Side-chain choices in a minibinder for a sulfur carrier protein

The target is the molybdopterin synthase sulfur carrier subunit from Hypocreomycetidae: MSATAASTGQCTVLYFAAASSYTGRESETFPAPVPLAQLLAAVERRHPGIRARVLDSCLVTVNLDYVDVPQPGIDDAGVVIQAADEVAIIPPVSSG

The starting binder has 64 residues in three helices: SREAEGRLLVFQFVAIGYDFMRLRREGLEEMARKAARWLARILKDLMENYSPEELIEFFKELMQ

In silico complex, binder last:
Amino acid sequence: MSATAASTGQCTVLYFAAASSYTGRESETFPAPVPLAQLLAAVERRHPGIRARVLDSCLVTVNLDYVDVPQPGIDDAGVVIQAADEVAIIPPVSSG
Amino acid sequence: SREAEGRLLVFQFVAIGYDFMRLRREGLEEMARKAARWLARILKDLMENYSPEELIEFFKELMQ
């Protein structure tokens, strides 16, 4: 039972390029508000291996603003993602 | 390094460009509009922070 339903919202993670291929999705919703570090951990839990395969070289944005990608396990404070925010995961094209 | 960052941004720009074309082809117009906004934002950053000569070199490296 949760009295938090009124304070709960959703943010959207947008998957581009290899992130879309890896997850099989164009977008996905997650509970918000949530710190960015925890959001990315949740993304990794839903899509095992994504951090090493995709996220390490990604540009991450929140509503078109570039953000620093927090280090897992060290800095959990990061920017707080609000309900209705869009978090884009933008890996580079693979060229070698 | 600043050069590595610029190359990475160019590679990310191109990746979204391919996604934009695919999303349009698949009829996902809302997502395509979002991709276009990111293309514009990244291009602005590239043009503001790198010379034409640097940008040409980064694109050449991608085409190799």

At the site, the target's strands present Leu14, Phe16, Leu59, Thr61, Ala88 and Ile90, a largely nonpolar surface. Around it lie the acidic Glu26 and Glu86, and loops bearing Ala17, Leu64, Tyr66, Pro92 and Val93. All structures and binding outcomes here are computed rather than measured. Each variant is built on and compared with the working design, the best so far, initially the starting binder.

Ala15, in the binder's first helix, only grazes target Ala17, Pro91, Pro92 and Val93. What does Ala15Leu do?

Prediction: Computed binding goes down, and the binder has no reliable placement on the target. Light contact need not mean spare room, and leucine may crowd these loops.

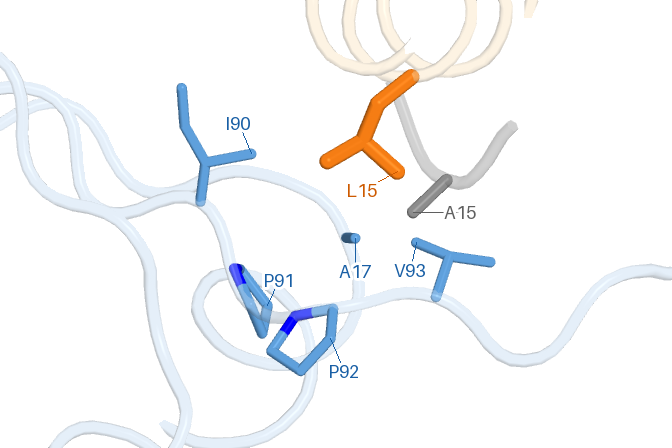
Ala15Leu near target Ala17, Pro92 and Val93, with the old side chain gray, the new one orange and target residues blue. Here and below, any dashes link polar atoms that lie close in one sampled model; the text follows the consensus of the predictions, so the two can differ.

Binder Arg22, in the first helix, forms a salt bridge with target Glu26, while Met31, in the second, rests on target Leu14 and Phe16. How do Arg22Lys and Met31Gln fare together?

Prediction: The pair is expected to hurt, and no convincing complex emerges. Lysine keeps the charge with less reach, and glutamine brings a polar amide to a nonpolar patch. Either could be responsible.

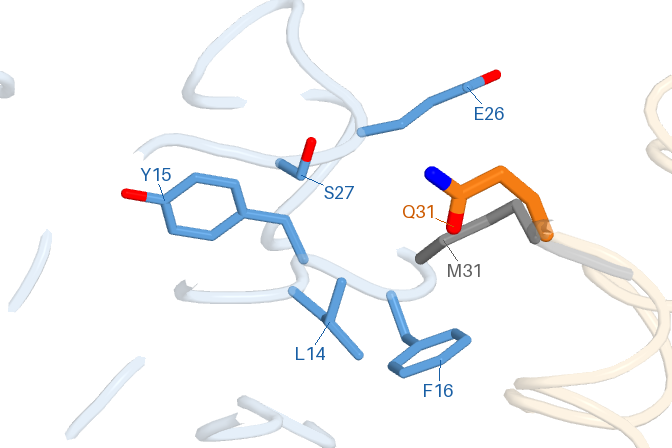
Met31Gln beside target Leu14, Phe16 and Glu26.

Asp19, in the binder's first helix, lies against target Phe16 and hydrogen bonds to the backbone of target Ala17. What follows from Asp19Gln?

Prediction: Predicted affinity decreases, leaving the binder's position uncertain. A short, charged carboxylate may suit that backbone better than a longer, neutral amide.

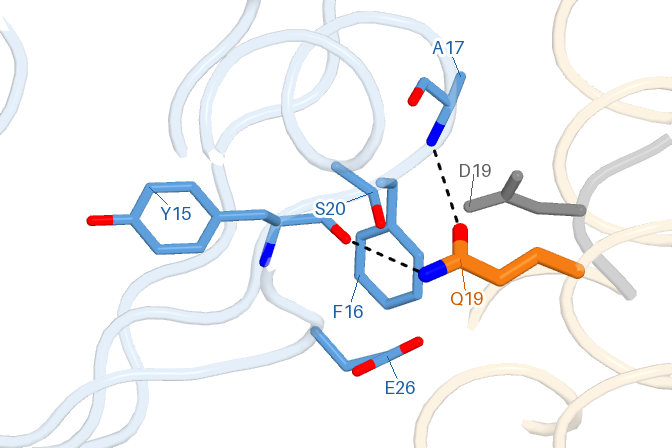
Asp19Gln near target Phe16 and Ala17.

What if Asp19Tyr puts an aromatic ring at that same contact with target Phe16 and Ala17?

Prediction: This is predicted to be harmful too, again without a dependable pose. Tyrosine's distant hydroxyl probably cannot take over aspartate's hydrogen bond.

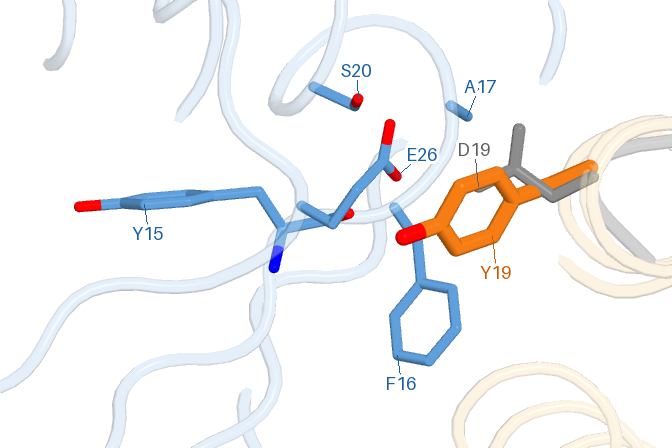
Asp19Tyr laid onto the earlier design's pose, near target Phe16 and Ala17.

Ile42, in the binder's second helix, contacts target Leu59. What happens when Ile42Val removes a carbon?

Prediction: Computed binding holds about level, and Ile42 stays. Valine only brushes target Leu59 and Tyr66, suggesting that close packing here contributes little.

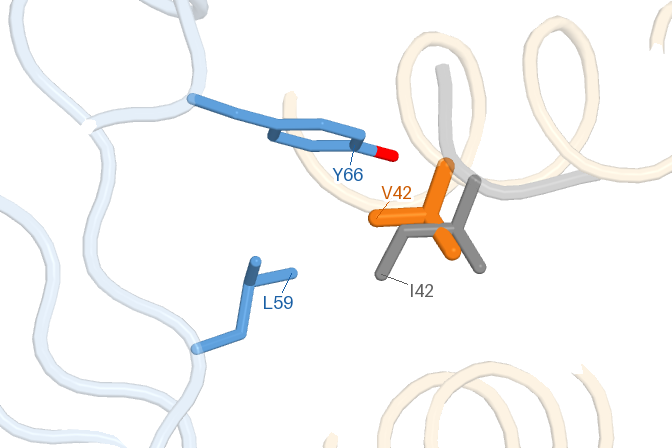
Ile42Val with target Leu59 and Tyr66.

In the same helix, binder Ala35 sits against target Phe16. How does Ala35Leu compare?

Prediction: Leucine is expected to hurt. No trustworthy pose is found, plausibly because a methyl group already fills the space and anything much larger pushes the helix away.

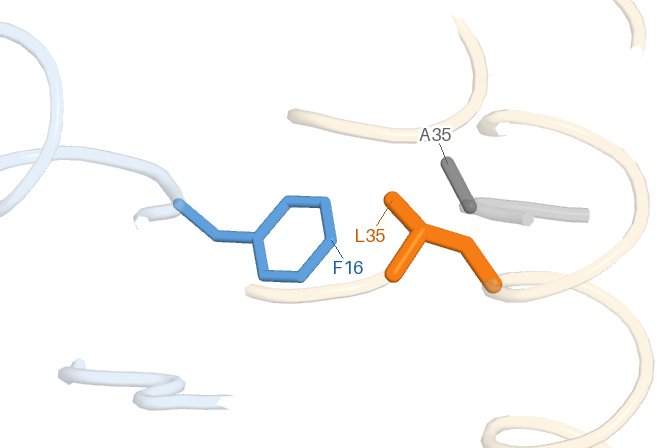
Ala35Leu beside target Phe16.

Ile16, in the binder's first helix, touches target Ile90. Does Ile16Leu, which moves a branch within the side chain, matter?

Prediction: Predicted affinity increases greatly, and this becomes the working design. Leu16 reaches both Phe16 and Ile90 of the target. Binder Ala15, Asp19 and Leu23 gain packing against target Pro92, Ala17 and Phe16 respectively, although binder Gln12 loses its contacts with target Ile90 and binder Lys34 its packing against target Glu86. Leucine branches farther from the backbone and favors helices, which may let this helix settle more snugly.

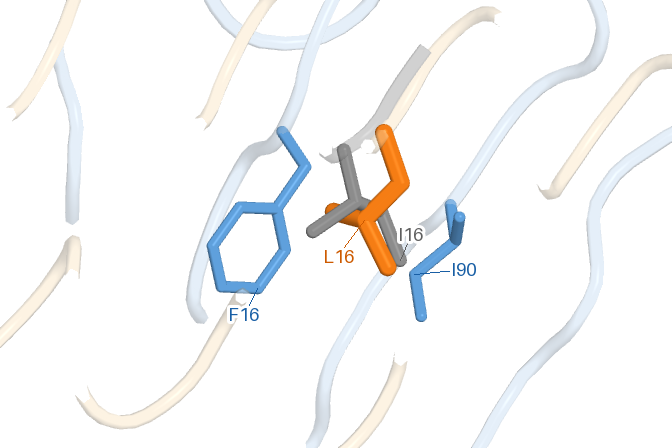
Ile16Leu with target Phe16 and Ile90.

Leu28, in a binder loop, leans on target Glu26, and binder Met31 now meets target Leu14, Phe16 and Glu26. What comes of Leu28Tyr with Met31Arg?

Prediction: Computed binding goes down sharply. Arg31 forms a salt bridge with target Glu26 but leaves Leu14 and Phe16, while Tyr28 finds no lasting partner. Binder Asp19 and Leu23 also lose their packing against target Phe16. The new charge pair seems poor compensation for lost nonpolar contact, though neither mutation is tested alone.

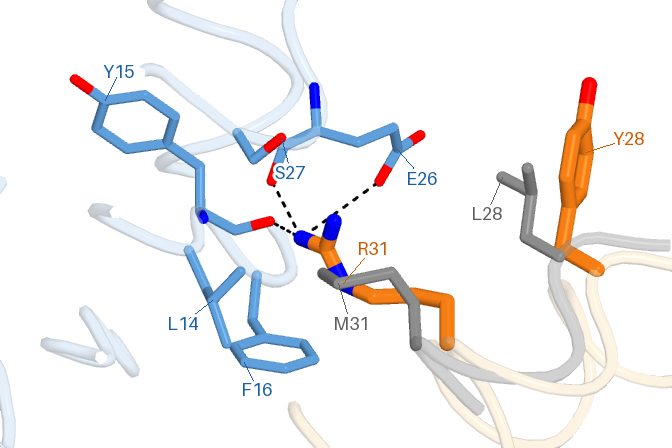
Met31Arg and Leu28Tyr near target Leu14, Phe16 and Glu26.

Binder Phe20, in the first helix, makes no consistent target contact. Trp38, in the second, touches target Thr61, Leu64, Asp65, Tyr66 and Ile90. Where do Phe20Tyr and Trp38Leu take us?

Prediction: Computed binding goes up by a wide margin, and both mutations join the working design. Tyr20 still has no regular contact. Leu38 nestles among target Phe16, Thr61, Leu64, Ala88 and Ile90, and binder Lys34 regains packing against target Leu14 and Glu86. Leucine probably fits the strand surface better than a bulky indole, but a contribution from Tyr20 cannot be excluded.

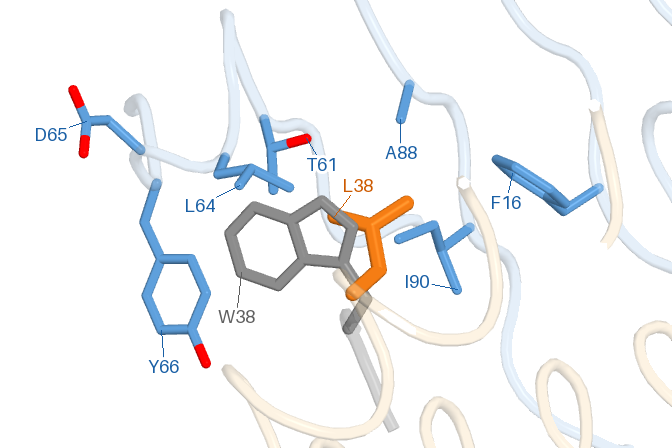
Trp38Leu among target Phe16, Thr61, Leu64, Ala88 and Ile90.

Arg41, in the binder's second helix, lies along target Tyr66. What does the charge reversal Arg41Glu do?

Prediction: It is predicted to be harmless but no real gain, so Arg41 remains. Glu41 just skims target Leu64 and Tyr66, while binder Phe11 picks up contact with target Ser95. Charge at position 41 appears to matter little.

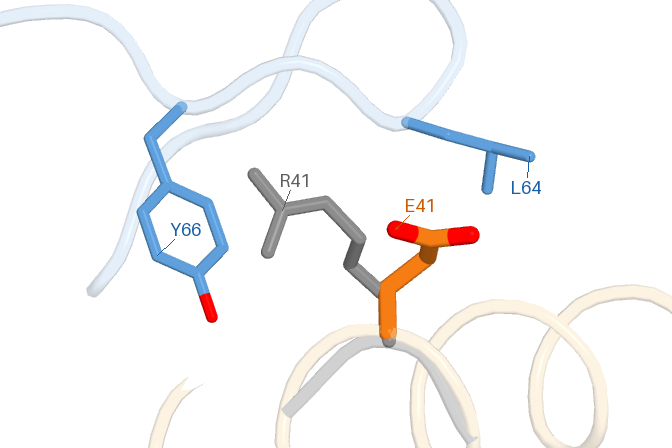
Arg41Glu near target Leu64 and Tyr66.

In the first helix, binder Gln12 hydrogen bonds to the target backbone at Ser57 and touches target Leu59 and Pro92. Binder Asp19 still engages target Phe16 and Ala17. What about Gln12Ile with Asp19Tyr?

Prediction: Predicted affinity decreases steeply, and the binder cannot be placed with confidence. Removing both side chains' hydrogen bonds to the target backbone is a likely cause. Asp19Tyr is already unfavorable alone in the starting binder, so the share due to Gln12Ile is unknown.

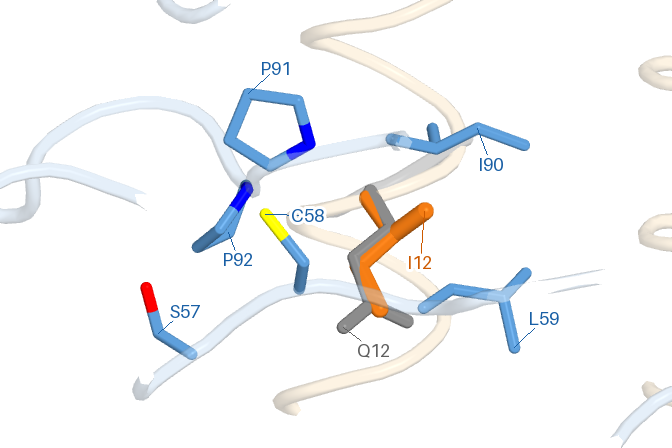
Gln12Ile laid onto the earlier design's pose, near target Ser57, Leu59 and Pro92.

Lys34, in the binder's second helix, contacts target Leu14 and forms a salt bridge with target Glu86, while binder Leu28 still touches target Glu26. How do Leu28His and Lys34Asp perform?

Prediction: Together they are expected to hurt badly, and no clear binding arrangement results. Aspartate would face Glu86 with a like charge, a plausible penalty, although the histidine may also cost something.

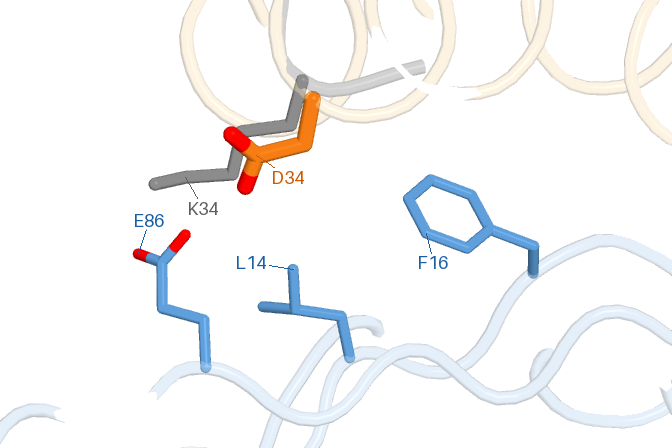
Lys34Asp laid onto the earlier design's pose, near target Leu14 and Glu86.

Return to binder Asp19, packed against target Phe16 and Ala17 and hydrogen bonded to the latter. With target Glu26 nearby, what does Asp19Arg bring?

Prediction: Computed binding drops a long way. Arg19 keeps the packing and pairs with target Glu26, but the backbone hydrogen bond disappears. Binder Arg22 loses its own salt bridge to that glutamate, Leu28 loses contact with it, and Leu23 leaves target Phe16. The new bridge apparently just displaces an existing one while sacrificing aspartate's anchor.

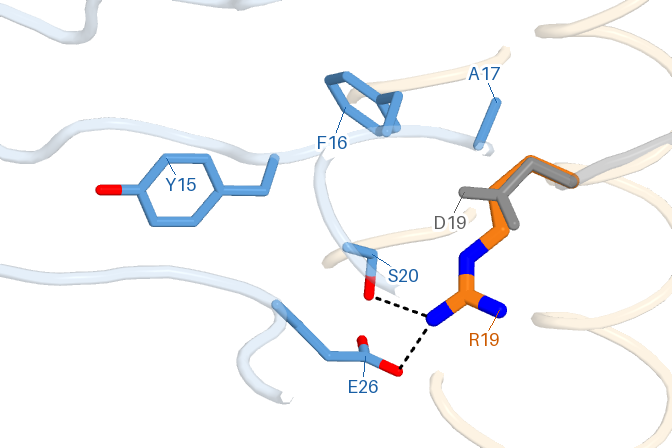
Asp19Arg with target Phe16, Ala17 and Glu26.

Binder Leu38 meets target Phe16, Thr61, Leu64, Ala88 and Ile90. How does this patch receive Leu38Phe?

Prediction: Predicted affinity decreases. Phenylalanine touches the same residues, and binder Lys34 loses contact with target Leu14. The contacts alone explain little, but a preference for a compact aliphatic side chain would fit the results for both phenylalanine and tryptophan.

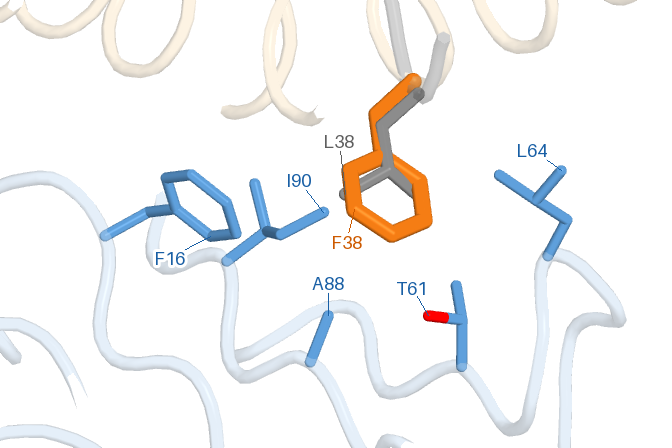
Leu38Phe among target Phe16, Thr61, Leu64, Ala88 and Ile90.

In the first helix, binder Leu9 hardly reaches target Leu59 and Tyr66. Binder Phe11 rests on target Pro92 and Val93, sharing a backbone-to-backbone hydrogen bond with Val93. What is the effect of Leu9Arg with Phe11Lys?

Prediction: Predicted affinity is essentially unchanged, and neither mutation is kept. Arg9 lies against target Leu59 and Tyr66, and Lys11 preserves phenylalanine's contacts. Their long carbon stems can presumably supply the packing, and the backbone bond needs no aromatic ring.

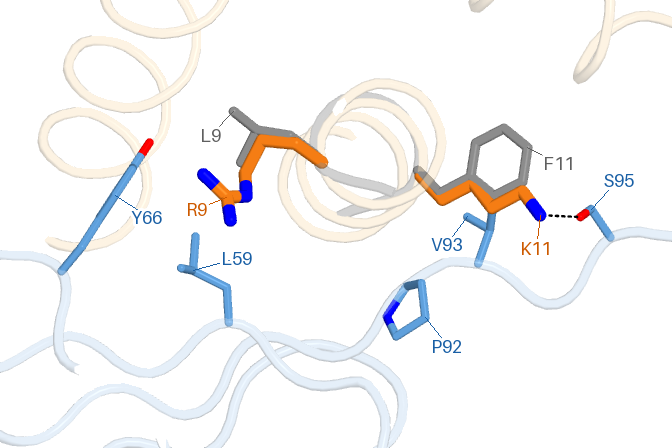
Phe11Lys and Leu9Arg near target Leu59, Tyr66, Pro92 and Val93.

Binder Ala15 now sits directly against target Pro92 and Val93. How does a flexible side chain fare there, in Ala15Met?

Prediction: It is predicted to be very harmful. Met15 touches target Pro92, Val93 and Ser94, but binder Phe11 and Val14 lose their hold on Val93, including Phe11's backbone hydrogen bond. As with leucine, the extra bulk probably keeps the target loop from lying close.

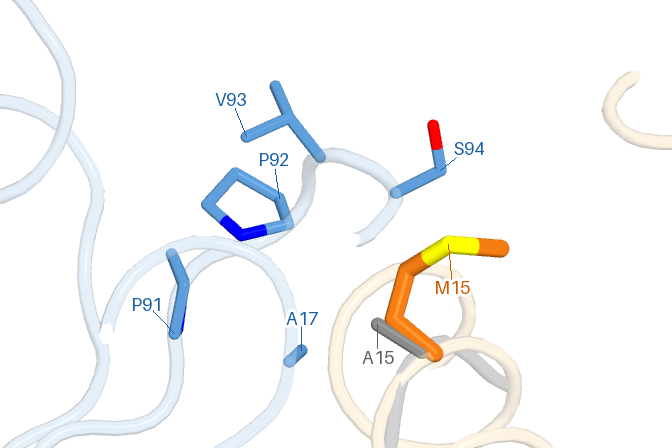
Ala15Met beside target Pro92, Val93 and Ser94.

The best design overall carries Ile16Leu, Phe20Tyr and Trp38Leu, with a confidently modelled interface and far better predicted binding than the start: SREAEGRLLVFQFVALGYDYMRLRREGLEEMARKAARLLARILKDLMENYSPEELIEFFKELMQ

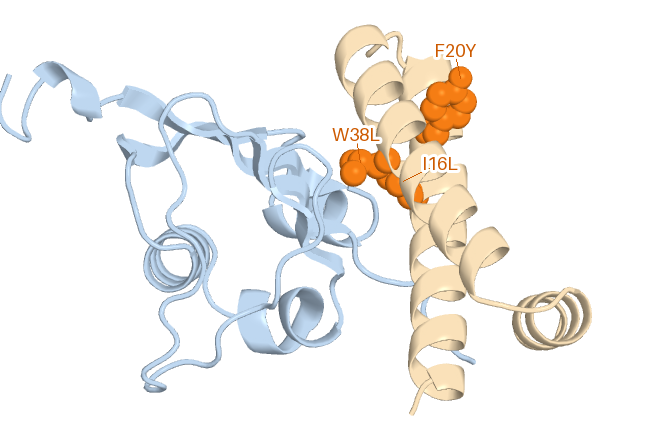
The final complex, target pale blue and binder pale orange, with side chains that differ from the start as orange spheres.

What, then, does this target want? The predictions favor closely fitted nonpolar side chains over target Phe16 and Ile90: leucine at binder position 16, and leucine rather than an aromatic ring at 38, supported by binder Leu23 and Met31. They favor alanine at positions 15 and 35, where the target comes close, and aspartate at 19, bonding to the backbone of target Ala17.

On the less direct evidence of paired mutations, they also favor keeping binder Gln12 at the backbone of target Ser57, and binder Arg22 and Lys34 opposite target Glu26 and Glu86. Binder positions 9, 11, 41 and 42 tolerate the substitutions tried. The changes to avoid, as modelled, are enlarging the two alanines, facing Glu86 with an acid, and trading nonpolar packing or a backbone hydrogen bond for a new salt bridge.